# Reading a nanobody interface on a DUF5615 protein

The target's only tryptophan sits on a strand at one side of the binding site, which also takes in the chain's last strand and nearby helices. The target is a DUF5615 domain-containing protein from Bacteroidota, possibly one domain of it, and the binder is a nanobody. All structures and binding effects here were computed by a model, and none was measured.

Target sequence: MLLNMKLLFDENISYRIVKKIAEHFHDSAHVSNFGLIHADDQNVRTFAESNQFAIVTNDSDFNEMAMLYGFPPKIIWLQTGNLRTDDIARLLIKHKENIMSFSENKVNSVLIITI

Starting nanobody: EVQLVESGGGLVQAGDSLRLSCTASGRTSSRGFVAWFRQAPGKEREFVSVIQASSGYTDYADSVRGRFSISADSAKNTVYLQMNSLKPEDTAVYYCAVGAVGFVNGGKDPDYYDHWGQGTQVTVSS

The two are predicted to dock like this:
Amino acid sequence: MLLNMKLLFDENISYRIVKKIAEHFHDSAHVSNFGLIHADDQNVRTFAESNQFAIVTNDSDFNEMAMLYGFPPKIIWLQTGNLRTDDIARLLIKHKENIMSFSENKVNSVLIITI
Amino acid sequence: EVQLVESGGGLVQAGDSLRLSCTASGRTSSRGFVAWFRQAPGKEREFVSVIQASSGYTDYADSVRGRFSISADSAKNTVYLQMNSLKPEDTAVYYCAVGAVGFVNGGKDPDYYDHWGQGTQVTVSS
């Protein structure tokens, strides 16, 4: 009850993910919900910071910005290769406790999840 | 089921070198993290070093930085910890561990590691 992390999914992850994880990560969204499809990564980062989202992505560009600017926003970097949306959802739910602990972490900006 | 077997421990004198090996069998993540932890009597298990072979990422505890070196041989599913300039305070049981989760510039929390080896004793006499 005490911890919740809102996830903002990058355009390269299907928007269908949001419903699949909603019971575990309340108030999560996809960039398409906010007209951020094709937005520059800096614009997505700024939006996530302002709206208290952690960004879920499968590419390195957000990690590079996290190294320069820190958090917020927190970054969840999926180093999984190509996964189906159901498998991504299952992976996030499997690591729910690690993700929630990461939301309170005051040192690390980027959590890496592998398969 | 992942199984990890450490080897290479032993009794040495201060200033000597040892190389520990951690060999994995069963299903392992090619992008996962392999770490060494150690535990001295009466102390908590502490981070020593971590490698993610897929990215080339490595990190070390400050107490071993410059003396220890971690490397991987992916063909043999083996991770090595080269320990140089050993000190009596390095005396511990050394454990290897694997996990699917890590941090950029992190990996020091044992709670992120899913499978652990049985440990190998390293004893450094003065």

Numbering runs sequentially along each chain and follows no antibody scheme. Every swap was made in the binder, and each design was compared with the current lead, the best design up to that point.

## CDR1 and the edges of the site

Design 1 combined R31Y and G32L in CDR1, where R31 had rested against target T114 and G32 had only grazed it. The pair was predicted to destabilize the complex, and the model could not place the binder reliably. Two bulky side chains may have crowded the target's tail, but neither could be blamed alone.

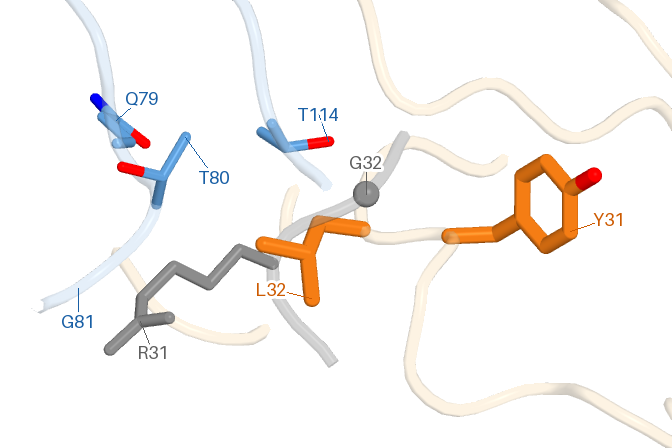
R31Y and G32L are overlaid on the earlier design's pose near target Q79, T80, G81 and T114, with old side chains gray, new ones orange and target residues blue. Throughout, dashed lines are the polar contacts of just the one model drawn; some don't hold up in repeat predictions, and the text doesn't count them.

Design 2 made the swap G106S in CDR3, at a glycine with no lasting contact to the target. The prediction was that it would be damaging, and no dependable pose emerged. Contacts did not explain this, although glycine permits backbone angles that the loop may have needed.

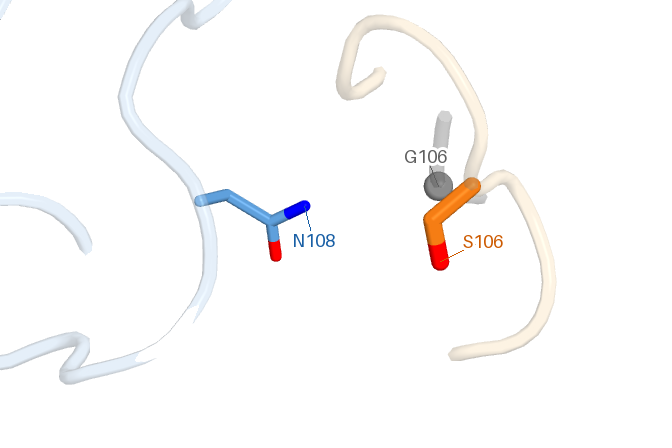
G106S is shown beside target N108.

## CDR3 and CDR1 along the target's last strand

Design 3 introduced V104E in CDR3. The valine had lain against target W77, V110 and I112, with its backbone hydrogen-bonded to that of V110. This swap was predicted to stabilize the complex, and the design became the current lead. The glutamate kept the backbone pairing, traded W77 and I112 for target M67, N108 and S109, and hydrogen-bonded to the backbone of S109 and V110. Its longer reach and polar tip probably made up for the lost nonpolar contacts.

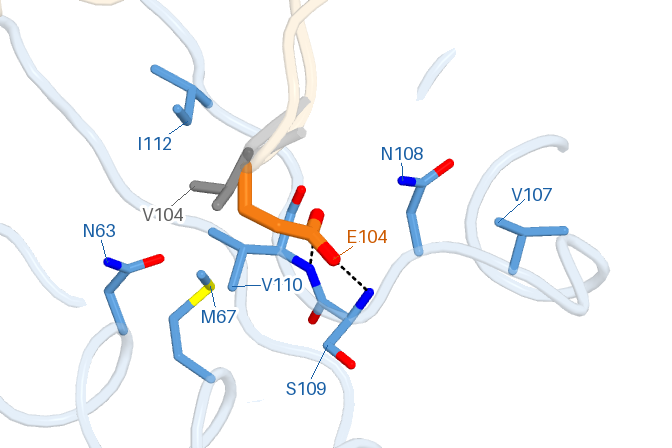
V104E is shown among target M67, N108, S109, V110 and I112.

Design 4 paired F33L in CDR1 with Y112S in CDR3. Binder F33 had leaned on target I112, and binder Y112 on the helix residue N98. Together the swaps were predicted to be severely damaging, leaving no trustworthy pose. Both removed an aromatic ring, so lost packing was a plausible cause, though their separate costs were unknown.

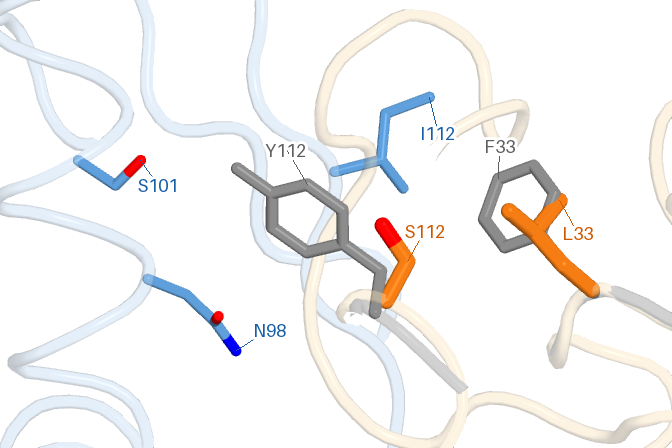
Y112S and F33L are overlaid on the earlier design's pose with target N98, S101 and I112.

Design 5 replaced two glycines through G32R and G102S. G32 had lightly brushed target T114, while G102 had paired its backbone with target I112. The combination was predicted to be advantageous and became the current lead. S102 preserved the pairing, and R32 hydrogen-bonded to the backbone of I115, the target's last residue. Binder S29 lost its own bond there, and binder R31 gained contact with target T80. An arginine is well suited to a chain's negatively charged end, but the gain could not be assigned to one swap.

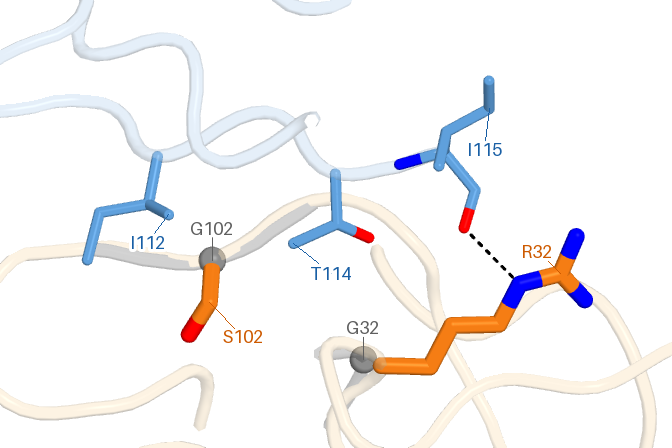
G102S and G32R are shown with target I112, T114 and I115.

Design 6 tried S102V at the serine whose backbone bonded to target I112. A less stable complex was predicted, so the serine stayed. The valine kept the bond and added side-chain contact with I112, and binder V101 touched target I113, while binder N105 lost a hydrogen bond to target N108. Extra contact evidently did not guarantee a gain. A branched side chain may have fitted less easily here than glycine or serine.

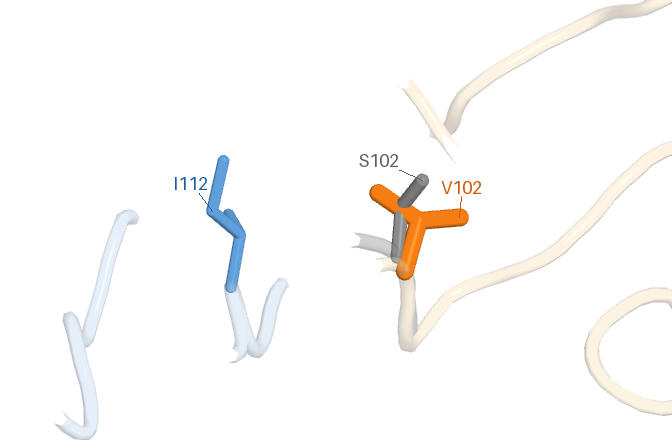
S102V is shown against target I112.

Design 7 returned to position 104 with E104L. The glutamate had touched target M67, N108, S109 and V110, hydrogen-bonding to the backbone of the last two. Leucine was predicted to stabilize the complex further, giving a new current lead. It retained the backbone pairing with V110 and nestled among target N63, M67, V110 and I112. Leucine seemed to combine the reach to M67 that valine lacked with a nonpolar surface suited to this patch. The bond from binder N105 to target N108 vanished here too, so its loss was unlikely to explain design 6 alone.

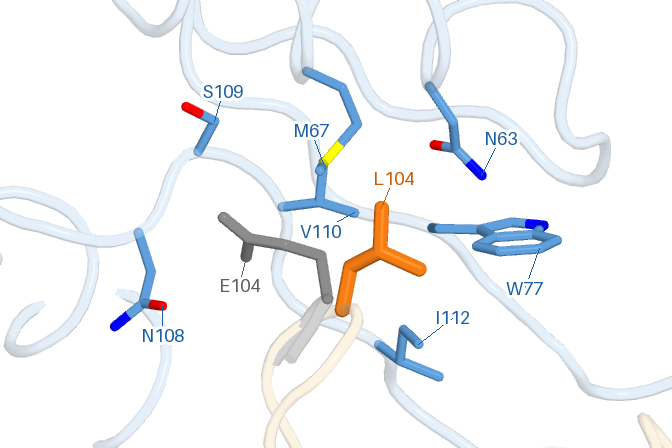
E104L is shown among target N63, M67, W77, V110 and I112.

## The faces and ends of the paired strand

Design 8 joined R31K to F103W. R31 had contacted target T80 and T114, and binder F103 had sat against target F102, N108 and L111. Although both swaps kept their chemical class, they were predicted to destabilize the complex greatly, and the pose became uncertain. Tryptophan may have been too large for the phenylalanine's place, but the lysine's share was not separated out.

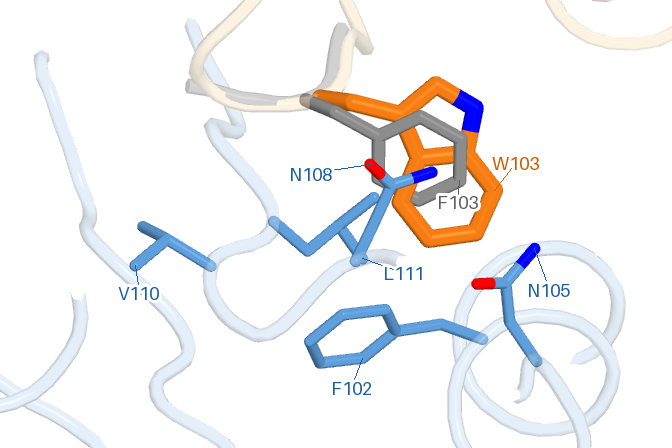
F103W is shown with target F102, N108, V110 and L111.

Design 9 carried F103H and L104V. The phenylalanine had touched target F102, N108 and L111, and the leucine N63, M67, V110 and I112. Heavy damage was predicted, with no reliable placement of the binder. A more polar ring and a shorter side chain could have weakened packing on both faces of the strand at once.

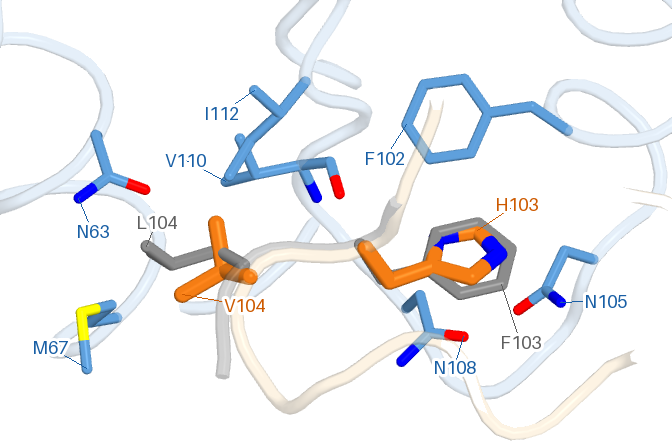
L104V and F103H are shown with target N63, M67, F102, N108, V110 and I112.

Design 10 tested A100H in CDR3, where the alanine had hydrogen-bonded to target T114 through its backbone. The swap was predicted to be damaging. Histidine kept the same bonds and gained no contact, so the contacts left the decline unexplained. The larger ring may simply have been harder to accommodate.

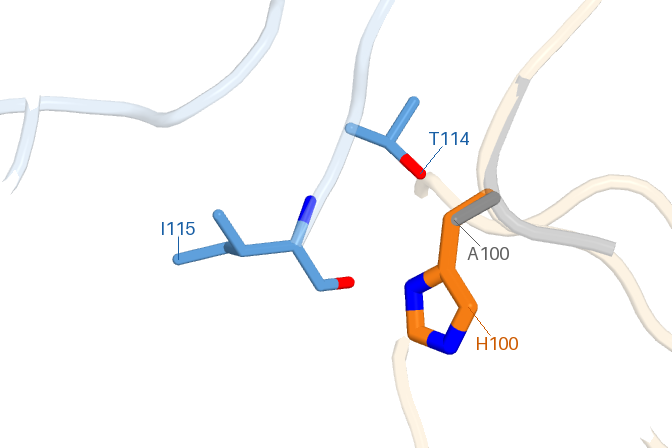
A100H is shown near target T114 and I115.

Design 11 restored two starting residues through R32G and L104V. R32 had bonded to the backbone of target I115, and L104 had covered the patch around target M67 and V110. The double reversal was predicted to destabilize the complex sharply, and no convincing pose remained. Only S102 now distinguished this design from the start, which suggested that the serine could not sustain the earlier gains by itself.

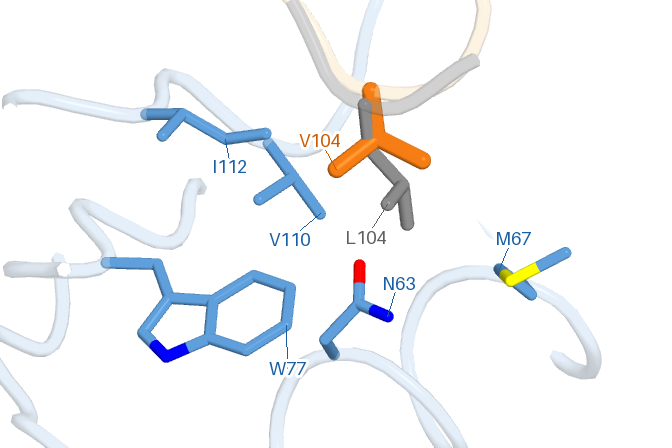
L104V is shown with target N63, M67, W77, V110 and I112.

## The target's tail and flanking helix

Design 12 combined S29G in CDR1 with Y112H in CDR3. By then S29 only skimmed target I115, while binder Y112 still rested on target N98. These swaps were predicted to be advantageous, and both passed into the current lead. G29 made no regular contact, H112 lightly touched target N98 and L111, and binder R32 now also lay against I115. The glycine may have let CDR1 settle closer to the tail, although neither swap was tested alone.

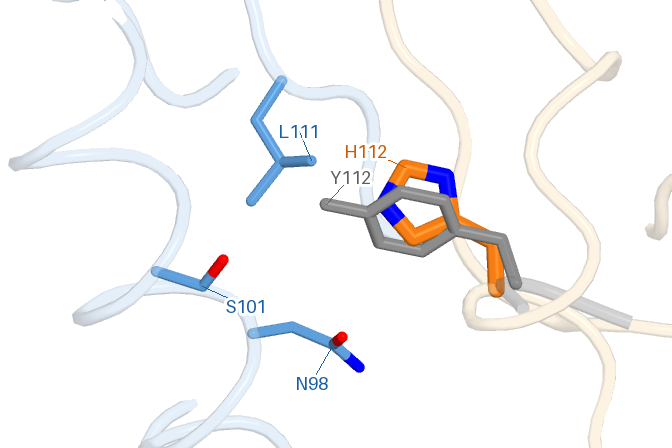
Y112H is shown near target N98, S101 and L111.

Design 13 made the swaps F33S and V101L. F33 had pressed on target I112, and binder V101 on target H95 and I113. The predicted effect was strongly damaging, and the model settled on no clear pose. Losing the ring could have uncovered I112, or leucine could have crowded the helix. Both designs that replaced F33 fared very poorly, but each carried a second swap.

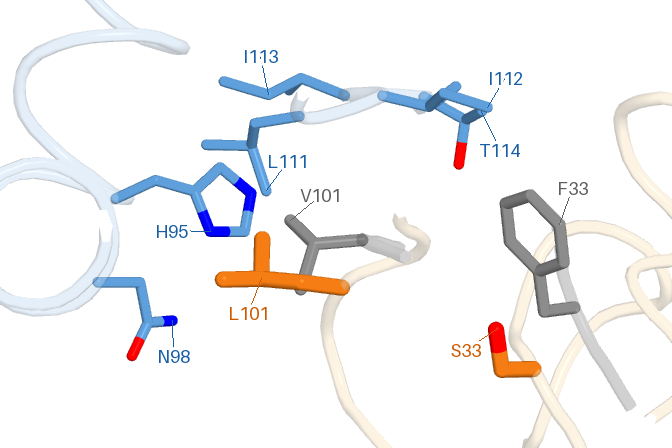
V101L and F33S are shown with target H95, L111, I112 and I113.

Design 14 reversed a charge with R31E, at the arginine touching target T80 and T114. It was predicted to be tolerated, with about the same stability, and the current lead was retained. The glutamate still touched T114 but not T80, and binder R32 no longer lay against I115. Positive charge at position 31 therefore appeared dispensable.

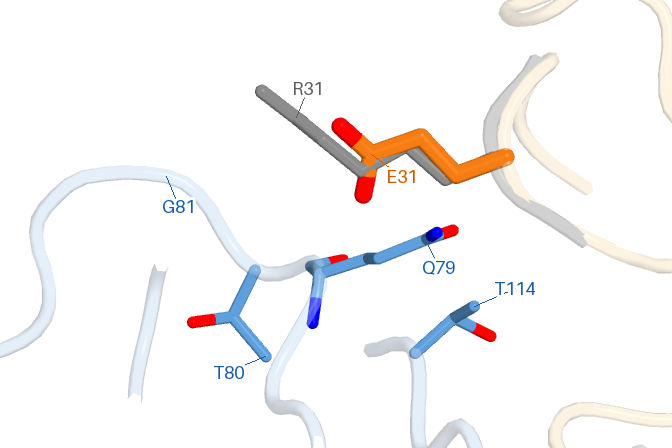
R31E is shown with target Q79, T80, G81 and T114.

Design 15 exchanged two CDR3 side chains through V101F and F103V. V101 had contacted target H95 and I113, and F103 target F102, N108 and L111. The exchange was predicted to destabilize the complex severely and yielded no credible pose. Composition was unchanged, so placement presumably mattered, with too much bulk at 101, too little at 103, or both.

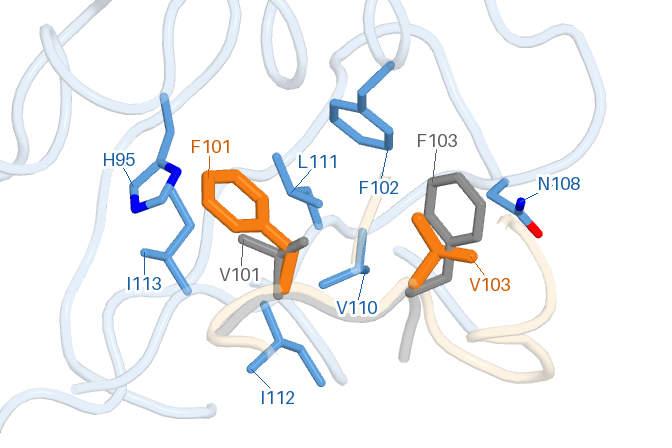
V101F and F103V are shown with target H95, F102, N108, L111 and I113.

## The whole interface

The best design overall was design 12, which carried S29G, G32R, G102S, V104L and Y112H. It was predicted to form a far more stable complex than the starting nanobody, and its interface was modelled with confidence.

Final nanobody: EVQLVESGGGLVQAGDSLRLSCTASGRTGSRRFVAWFRQAPGKEREFVSVIQASSGYTDYADSVRGRFSISADSAKNTVYLQMNSLKPEDTAVYYCAVGAVSFLNGGKDPDHYDHWGQGTQVTVSS

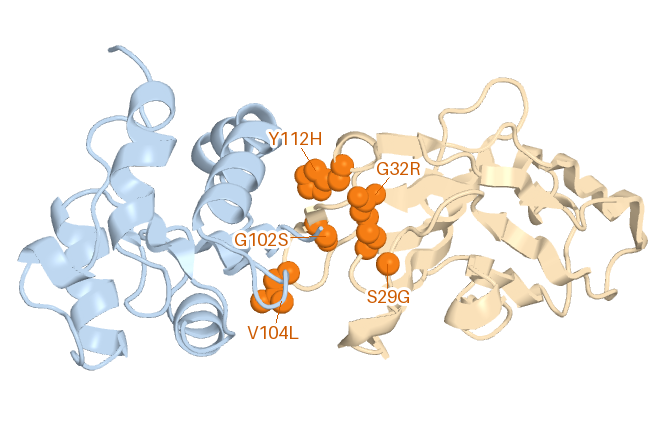
The whole final complex is shown with the target pale blue, the binder pale orange and the side chains that differ from the start as orange spheres.

The predictions favored a CDR3 running along the target's last strand and tail, with the backbone of binder positions 100, 102 and 104 bonded to target T114, I112 and V110. Small side chains suited 100 and 102, where histidine and valine, respectively, fared worse. Position 104 did best with leucine, which in the final model reached target N63, M67, W77, V110 and I112.

The favored design also kept binder V101 against target H95 and I113, binder F103 against target F102 and L111, and binder F33 on target I112. Its R32 held the target's terminal I115, and its Q52 in CDR2, never varied, hydrogen-bonded to target Q79. Support for positions 32, 33, 101 and 103 came only from paired swaps, whereas position 31 accepted a charge reversal on its own. The predictions argued against replacing binder G106 with serine, removing the ring at 33, enlarging 101 or trading away the phenylalanine at 103.